# Nanobody variants against a yeast prefoldin alpha subunit

The target was the prefoldin alpha subunit from Saccharomycetales: MSIDITKLEPEQVLQLRKQFESELDHFTTSLNALSVALNRYKECIANINQVSDKNAEGKEILVPLSSSLYVPGKVKDNDKFLVDVGTGYYVEKNAKDSIEFYNSRIQQLNKDYQQVTSIINEKSQTLQRVDQVLREKAHQVEKNQAAQAQAQK

The starting nanobody, numbered sequentially along its chain, was: QVQLVESGGGLVQAGASLRLSCAASGSISSSNIYRMGWYRQAPGKQRELVAAIYGNVSSTNYADSVKGRFTISRDRAKNMVYLQMNSLKPEDTAVYYCNFNYKVKGGLESSWGQGTQVTVSS

Structure prediction before any mutation:
Amino acid sequence: MSIDITKLEPEQVLQLRKQFESELDHFTTSLNALSVALNRYKECIANINQVSDKNAEGKEILVPLSSSLYVPGKVKDNDKFLVDVGTGYYVEKNAKDSIEFYNSRIQQLNKDYQQVTSIINEKSQTLQRVDQVLREKAHQVEKNQAAQAQAQK
Amino acid sequence: QVQLVESGGGLVQAGASLRLSCAASGSISSSNIYRMGWYRQAPGKQRELVAAIYGNVSSTNYADSVKGRFTISRDRAKNMVYLQMNSLKPEDTAVYYCNFNYKVKGGLESSWGQGTQVTVSS
């Protein structure tokens, strides 16, 4: 868009500011959802690495029964994992294949994250420009009103 | 890396008030923070925005369910964000998460706290 926002009326600039604030909030919410998903997949990989470490075979771990109660347990087979591959469909995979699956999902999410980041940066810069124009228009209105009051005196 | 630590949660009766605090540690300039917020997640539900405050434009946003009862505020000098929760209801029961969105070299970062439990009994 090649609209010159300095030529808009203050009310139009305020409405434009409101639109960009809403868009920025929308994309930031999307960024945060991607962040949550990324952390979940990274946590899965970290847990697989911890469980599949050869020094961890047979080691006692704490199994949560609830958030306030744990029981000791041992890992019987540290190379068999049930991986949710979408919509609650689980597939058995070894540690290597599980990590490859999660890394592939992380790679796609990182691409989406970068795209949303670029959009947020663009909207943030535009919003700063809109705020600057709005401040200048408000200042000019104050100057004009003061000059008009002086001329009437 | 920025670490966020929430505090101030607890078990209270309906109608009570709580004040949540979130402290940021690590190297972060307040001028690089463009959004700070509180999210909550009840069992079996998705994480939802409760309140946000924007660093660049000094505006706030609230979920409809908390408008008039909750107030978000910040301390720029200490990189802290607060959530004053008044007139608490049982449906406010959730884990509350602090979230900072900030600029870093080469991109944007989203940091989350570990969460603080708020339980409101009837």

All structures and binding outcomes here were predicted by computation, and none was measured experimentally.

## CDR3 and CDR2 along the target's helices

The first variant was N99R+S110A, in CDR3. Both original residues hydrogen-bonded to target Asn32, and Ser110 also made a backbone hydrogen bond with target Tyr113. It was a poorer predicted binder than the start and had no reliable pose. Arginine may have crowded the site, and alanine has no hydroxyl to offer Asn32.

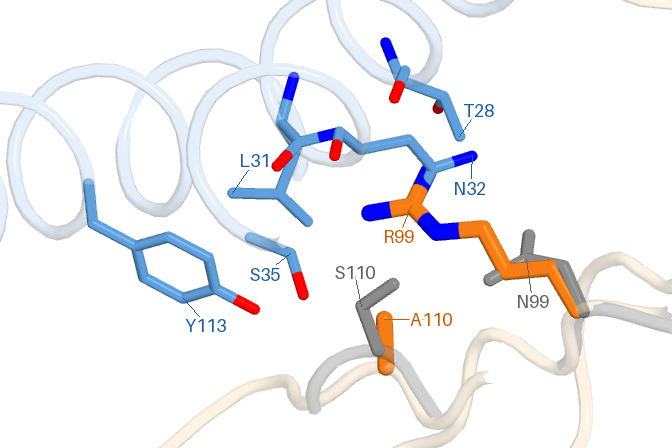
N99R+S110A on the earlier pose near target Asn32 and Tyr113, with old side chains gray, new ones orange and target residues blue. Dashes in these pictures mark polar contacts in a single prediction; the discussion ignores those that don't recur across predictions.

In Y54F+G107Y, CDR2's Tyr54 had packed against and hydrogen-bonded to target Asp25, while CDR3's Gly107 grazed target Thr117. This too was a poorer predicted binder, without a dependable pose. Added bulk at 107 was one possible cause, though the substitutions could not be separated.

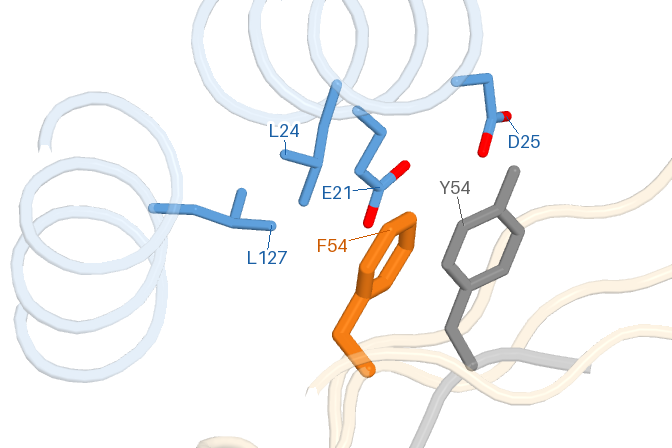
Y54F near target Glu21, Leu24 and Asp25.

Y54L+N61S replaced the same tyrosine and CDR2's Asn61, which brushed target Asp25. The variant was a far better predicted binder and became the best design so far. Leu54 packed against target Glu21 and Leu24, Ser61 stayed marginal, and binder Ser110 lost its backbone bond to target Tyr113. Leucine plausibly suited that greasy surface better than a ring, although Ser61 may have contributed.

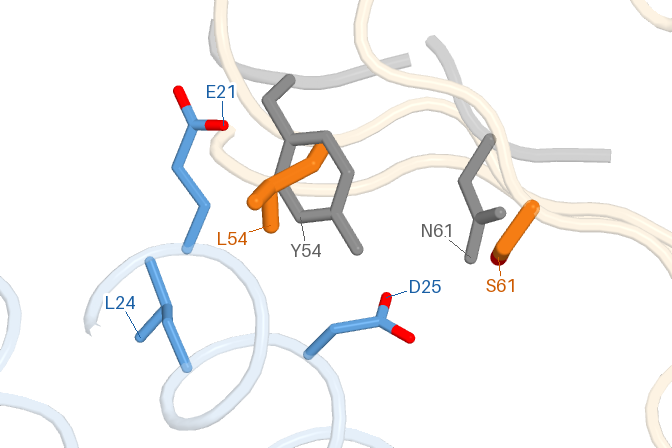
Y54L+N61S near target Glu21, Leu24 and Asp25.

## CDR1 and CDR3 around target Thr28

R35Q+L108I was built on the Y54L+N61S design. There, CDR1's Arg35 formed a salt bridge with target Asp25, lay against Thr28 and hydrogen-bonded to Thr29. CDR3's Leu108 packed against target Leu31, Thr117 and Ile120, with a backbone bond to Tyr113. The result was a far poorer predicted binder that could not be placed reliably. Neutral glutamine cannot form the salt bridge, a likely cost.

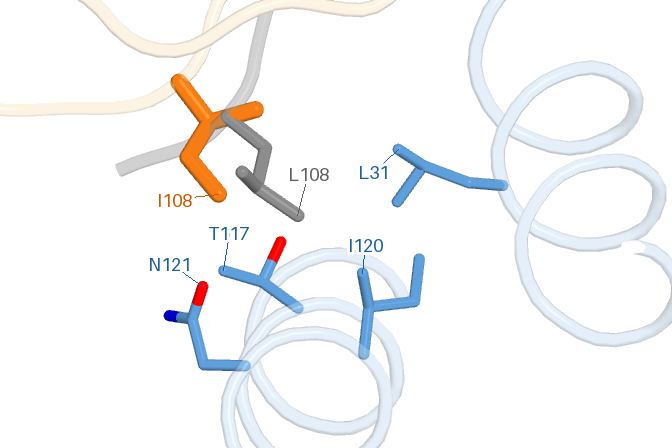
L108I on the earlier pose near target Leu31, Thr117 and Ile120.

Y34Q+R35H changed Arg35 together with Tyr34, which hydrogen-bonded to target Thr28 and rested on it and Ile120. A far poorer predicted binder resulted, with no trustworthy pose. Histidine is shorter than arginine and mostly uncharged, while glutamine lacks a ring for packing, so both contacts may have suffered.

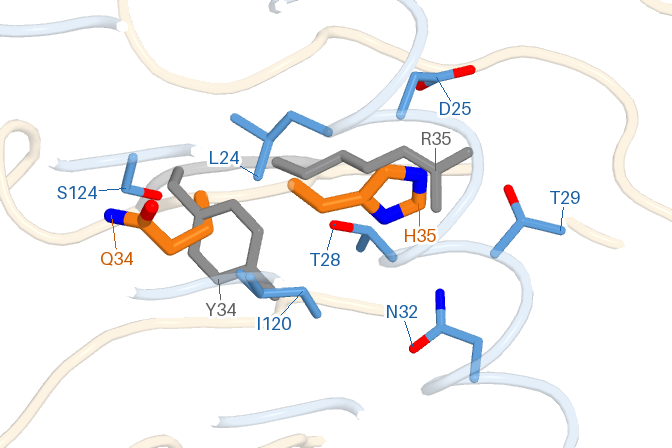
Y34Q+R35H on the earlier pose near target Asp25, Thr28 and Ile120.

R35L+L108F exchanged the salt-bridging arginine and the leucine beside target Leu31. It was a far poorer predicted binder and found no settled pose. Leucine offers target Asp25 no charge, and phenylalanine may have been too large at 108.

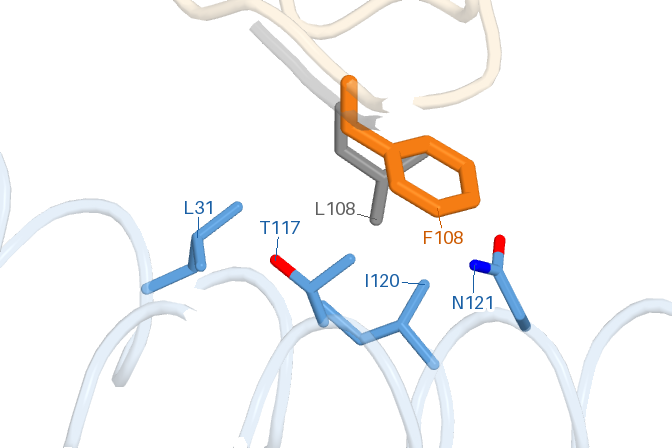
L108F on the earlier pose near target Leu31, Thr117 and Ile120.

A52G+E109D altered two peripheral residues: CDR2's Ala52 skimmed target Asp25, and CDR3's Glu109 skimmed target Tyr113. The pair made a poorer predicted binder. Gly52 had no stable contact and Asp109 remained marginal, but binder Leu108, Ser110 and Trp112 lost hydrogen bonds to target Tyr113, Asn32 and Ser35, respectively. The effect appeared indirect, perhaps through altered loop support.

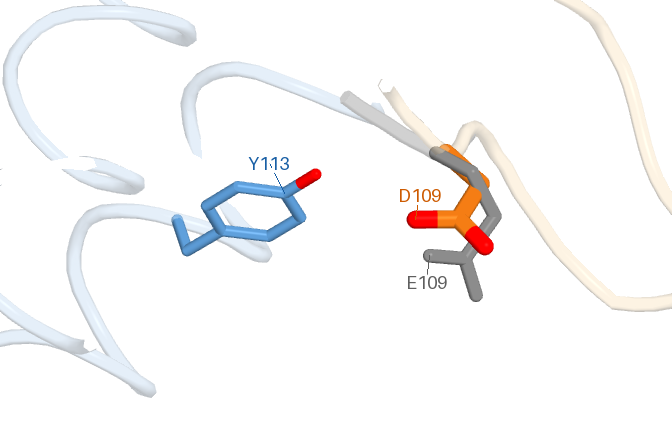
E109D beside target Tyr113.

N99S+G107S replaced Asn99, a hydrogen-bond partner of target Asn32, and Gly107, at the edge of target Thr117. This was a far poorer predicted binder, with an uncertain pose. Glycine permits backbone angles that other residues resist, so even serine might have strained the loop.

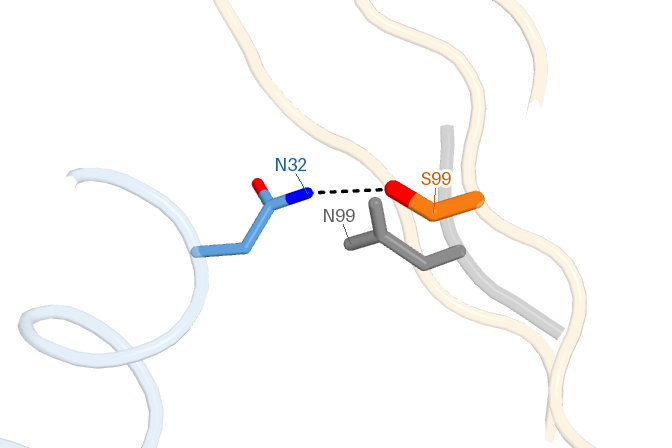
N99S beside target Asn32.

R35T+N101L removed Arg35's link to target Asp25 along with CDR3's Asn101, which lay on target Thr28 and hydrogen-bonded to Asn32. The variant came out a far poorer predicted binder, with no convincing pose. Threonine lacks arginine's reach and charge, and leucine's side chain cannot hydrogen-bond, so two polar anchors were probably lost.

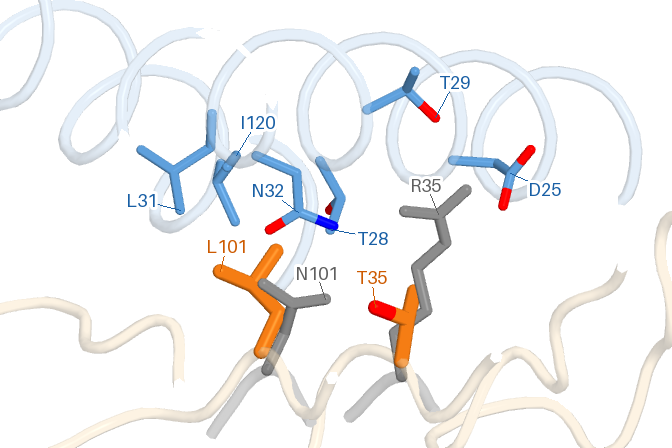
R35T+N101L on the earlier pose near target Asp25, Thr28 and Asn32.

## The three loops near target Leu24 and Ile120

In L54F+S110E, Leu54 had packed against target Glu21 and Leu24, and Ser110 had hydrogen-bonded to target Asn32. It was a far poorer predicted binder. The nanobody adopted a different pose, with Phe54 on target Gln115, Val116 and Ile119, and Glu110 in a salt bridge with target Arg105. The larger side chains may have fitted the original site badly, and the new contacts did not compensate.

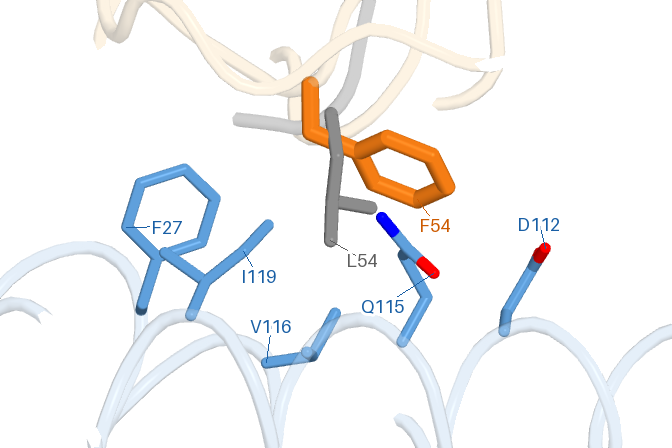
L54F near target Gln115, Val116 and Ile119, with the old binder laid onto the new pose.

R35Y+L108I returned to the arginine on target Asp25 and the leucine against target Leu31 and Ile120. The outcome was a far poorer predicted binder lacking a reliable pose. Tyrosine is long and polar at its tip but uncharged, suggesting again that the charge mattered.

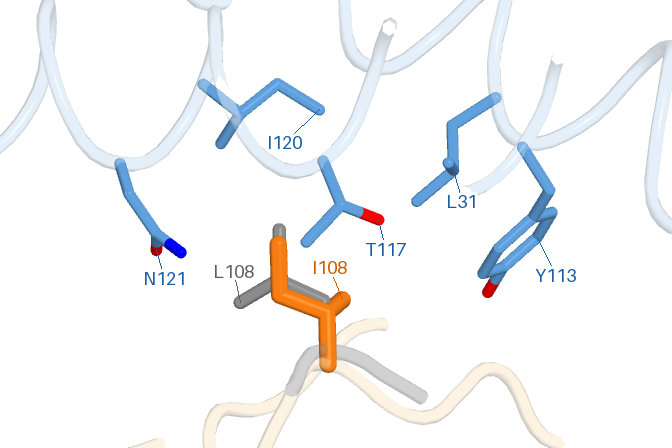
L108I on the earlier pose near target Leu31, Tyr113 and Ile120.

R35I+N99Q changed the binder's partners for target Asp25 and Asn32. It proved a far poorer predicted binder, and its placement was unresolved. Glutamine kept the amide chemistry at 99, making the lost salt bridge the likelier cause.

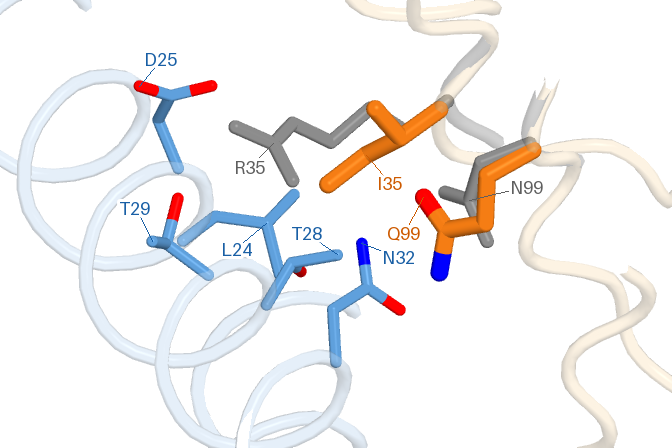
R35I+N99Q on the earlier pose near target Asp25 and Asn32.

Y34F+G107E replaced the tyrosine on target Thr28 and Ile120 and the glycine near target Thr117. This made a far poorer predicted binder, with no firm pose. Phenylalanine keeps the ring but loses its hydrogen-bonding group, and glutamate may have restricted the CDR3 backbone.

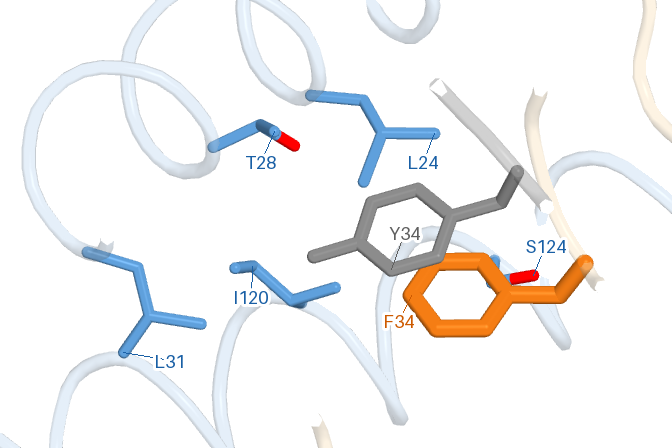
Y34F near target Thr28, Ile120 and Ser124.

V57W+L108V changed CDR2's Val57, only lightly in contact with target Arg17 and Glu21, and Leu108, packed on target Leu31, Thr117 and Ile120. It was a better predicted binder and became the best design so far. Trp57 packed against target Leu24 and Leu127 and hydrogen-bonded to Asp131, while Val108 kept the leucine's contacts. Binder Tyr34 left target Thr28 to pack on Ser124 and hydrogen-bond to Asn121, and binder Arg35 gained a hydrogen bond to target Thr28. Tryptophan's broad ring and NH group plausibly extended the interface, though neither substitution was tested alone.

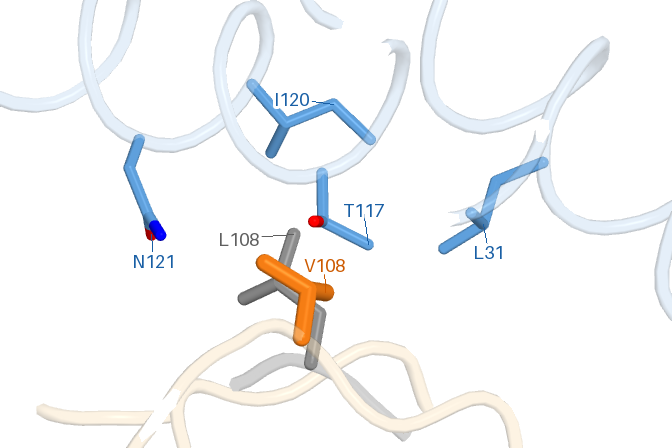
L108V near target Leu31, Thr117 and Ile120.

## Polar contacts at target Asp25 and Asn32

R35L+S110R was made on the design carrying Trp57 and Val108. Arg35 held target Asp25, Thr28 and Thr29, while Ser110 bonded to target Asn32 and, through a backbone contact, Tyr113. The variant was a far poorer predicted binder with no credible pose. It lacked the salt-bridging charge at 35, and arginine probably overfilled the serine's space.

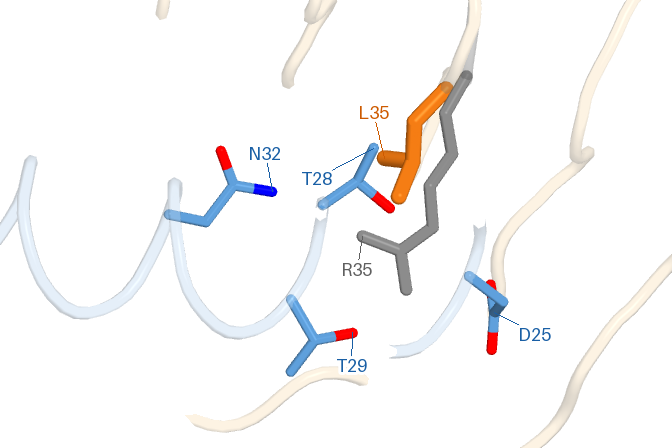
R35L on the earlier pose near target Asp25, Thr28 and Thr29.

S61M+G107L replaced Ser61, by now hydrogen-bonded to target Asp25, and Gly107, which grazed target Thr117 and Asn121. It was a far poorer predicted binder, again without a secure pose. Methionine is a poor partner for a carboxylate, and leucine may have crowded or stiffened CDR3.

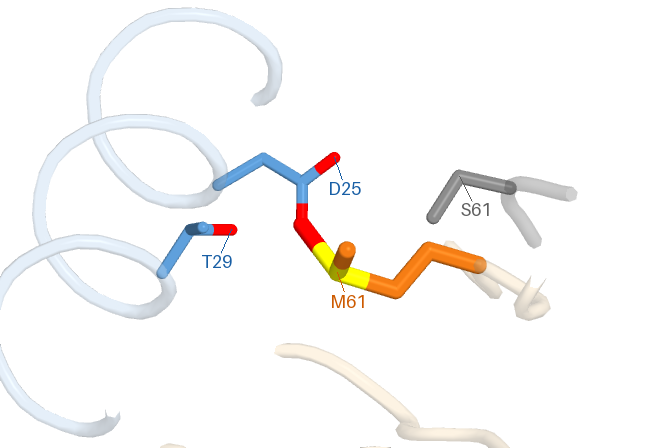
S61M near target Asp25 and Thr29.

S61G+S110E removed the serines bonded to target Asp25 and Asn32. A far poorer predicted binder emerged, with no dependable placement. Glycine has no hydroxyl to donate a hydrogen bond, and glutamate may have been too long for position 110.

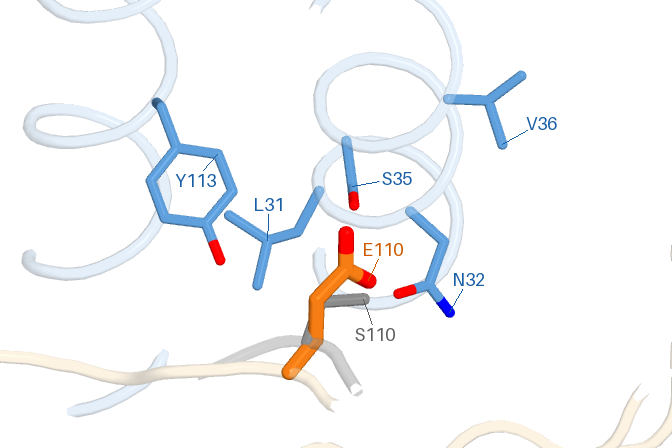
S110E on the earlier pose near target Asn32, Ser35 and Tyr113.

In Y34H+N99F, Tyr34 had packed on target Ile120 and Ser124 and bonded to Asn121, while Asn99 had bonded to target Asn32. The variant was about equally good as a predicted binder and was not carried forward. His34 packed on target Ile120 and hydrogen-bonded to Asn121 and Ser124, and Phe99 lay against target Asn32. Binder Asn56 gained contacts with target Leu127 and Asp131, and binder Arg35 added packing on target Asp25. Binder Trp57 lost target Leu24 and Asp131, and Ser61 lost its hydrogen bond. These changes apparently balanced, suggesting that Asn99's hydrogen bond was replaceable.

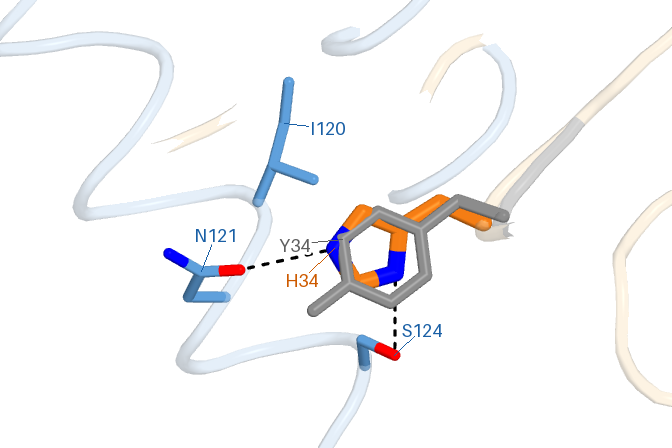
Y34H near target Ile120, Asn121 and Ser124.

## What the target wants from a binder

The best design overall carried Y54L+V57W+N61S+L108V. It was a far better predicted binder than the start, with moderate confidence in its modelled interface.

Its sequence was: QVQLVESGGGLVQAGASLRLSCAASGSISSSNIYRMGWYRQAPGKQRELVAAILGNWSSTSYADSVKGRFTISRDRAKNMVYLQMNSLKPEDTAVYYCNFNYKVKGGVESSWGQGTQVTVSS

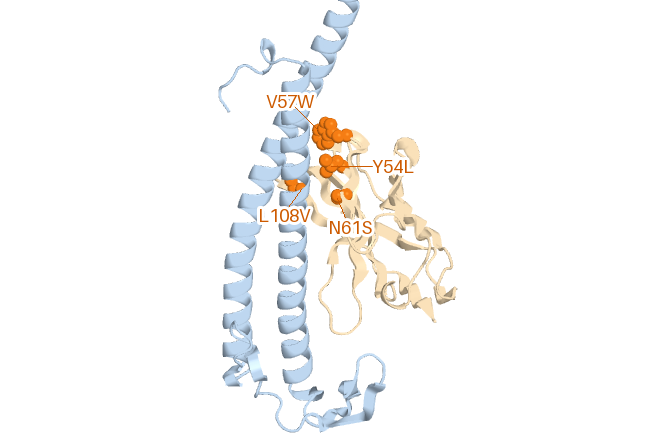
The final complex, with the target pale blue, the binder pale orange and side chains that differ from the start as orange spheres.

The predictions favored a long, positive side chain at binder position 35, facing target Asp25, Thr28 and Thr29. Every variant lacking that arginine was a far poorer predicted binder, though each carried a second substitution. They also favored small polar partners: Ser61 for target Asp25, and Asn101 and Ser110 for target Asn32. Position 99 accepted asparagine or, alongside His34, phenylalanine. Framework Tyr39, Arg47 and Trp112 covered the patch around target Asn32, Ser35 and Val36 but were never varied.

Around this polar center, the predictions favored leucine at 54 and tryptophan at 57 over target Leu24, with the tryptophan reaching Leu127 and Asp131. Valine or leucine suited 108, against target Leu31, Thr117 and Ile120, and a ring able to hydrogen-bond suited 34. With the caveat that all substitutions came in pairs, the predictions argued against removing Arg35, replacing Gly107, placing phenylalanine at 54, or putting long charged side chains at 110.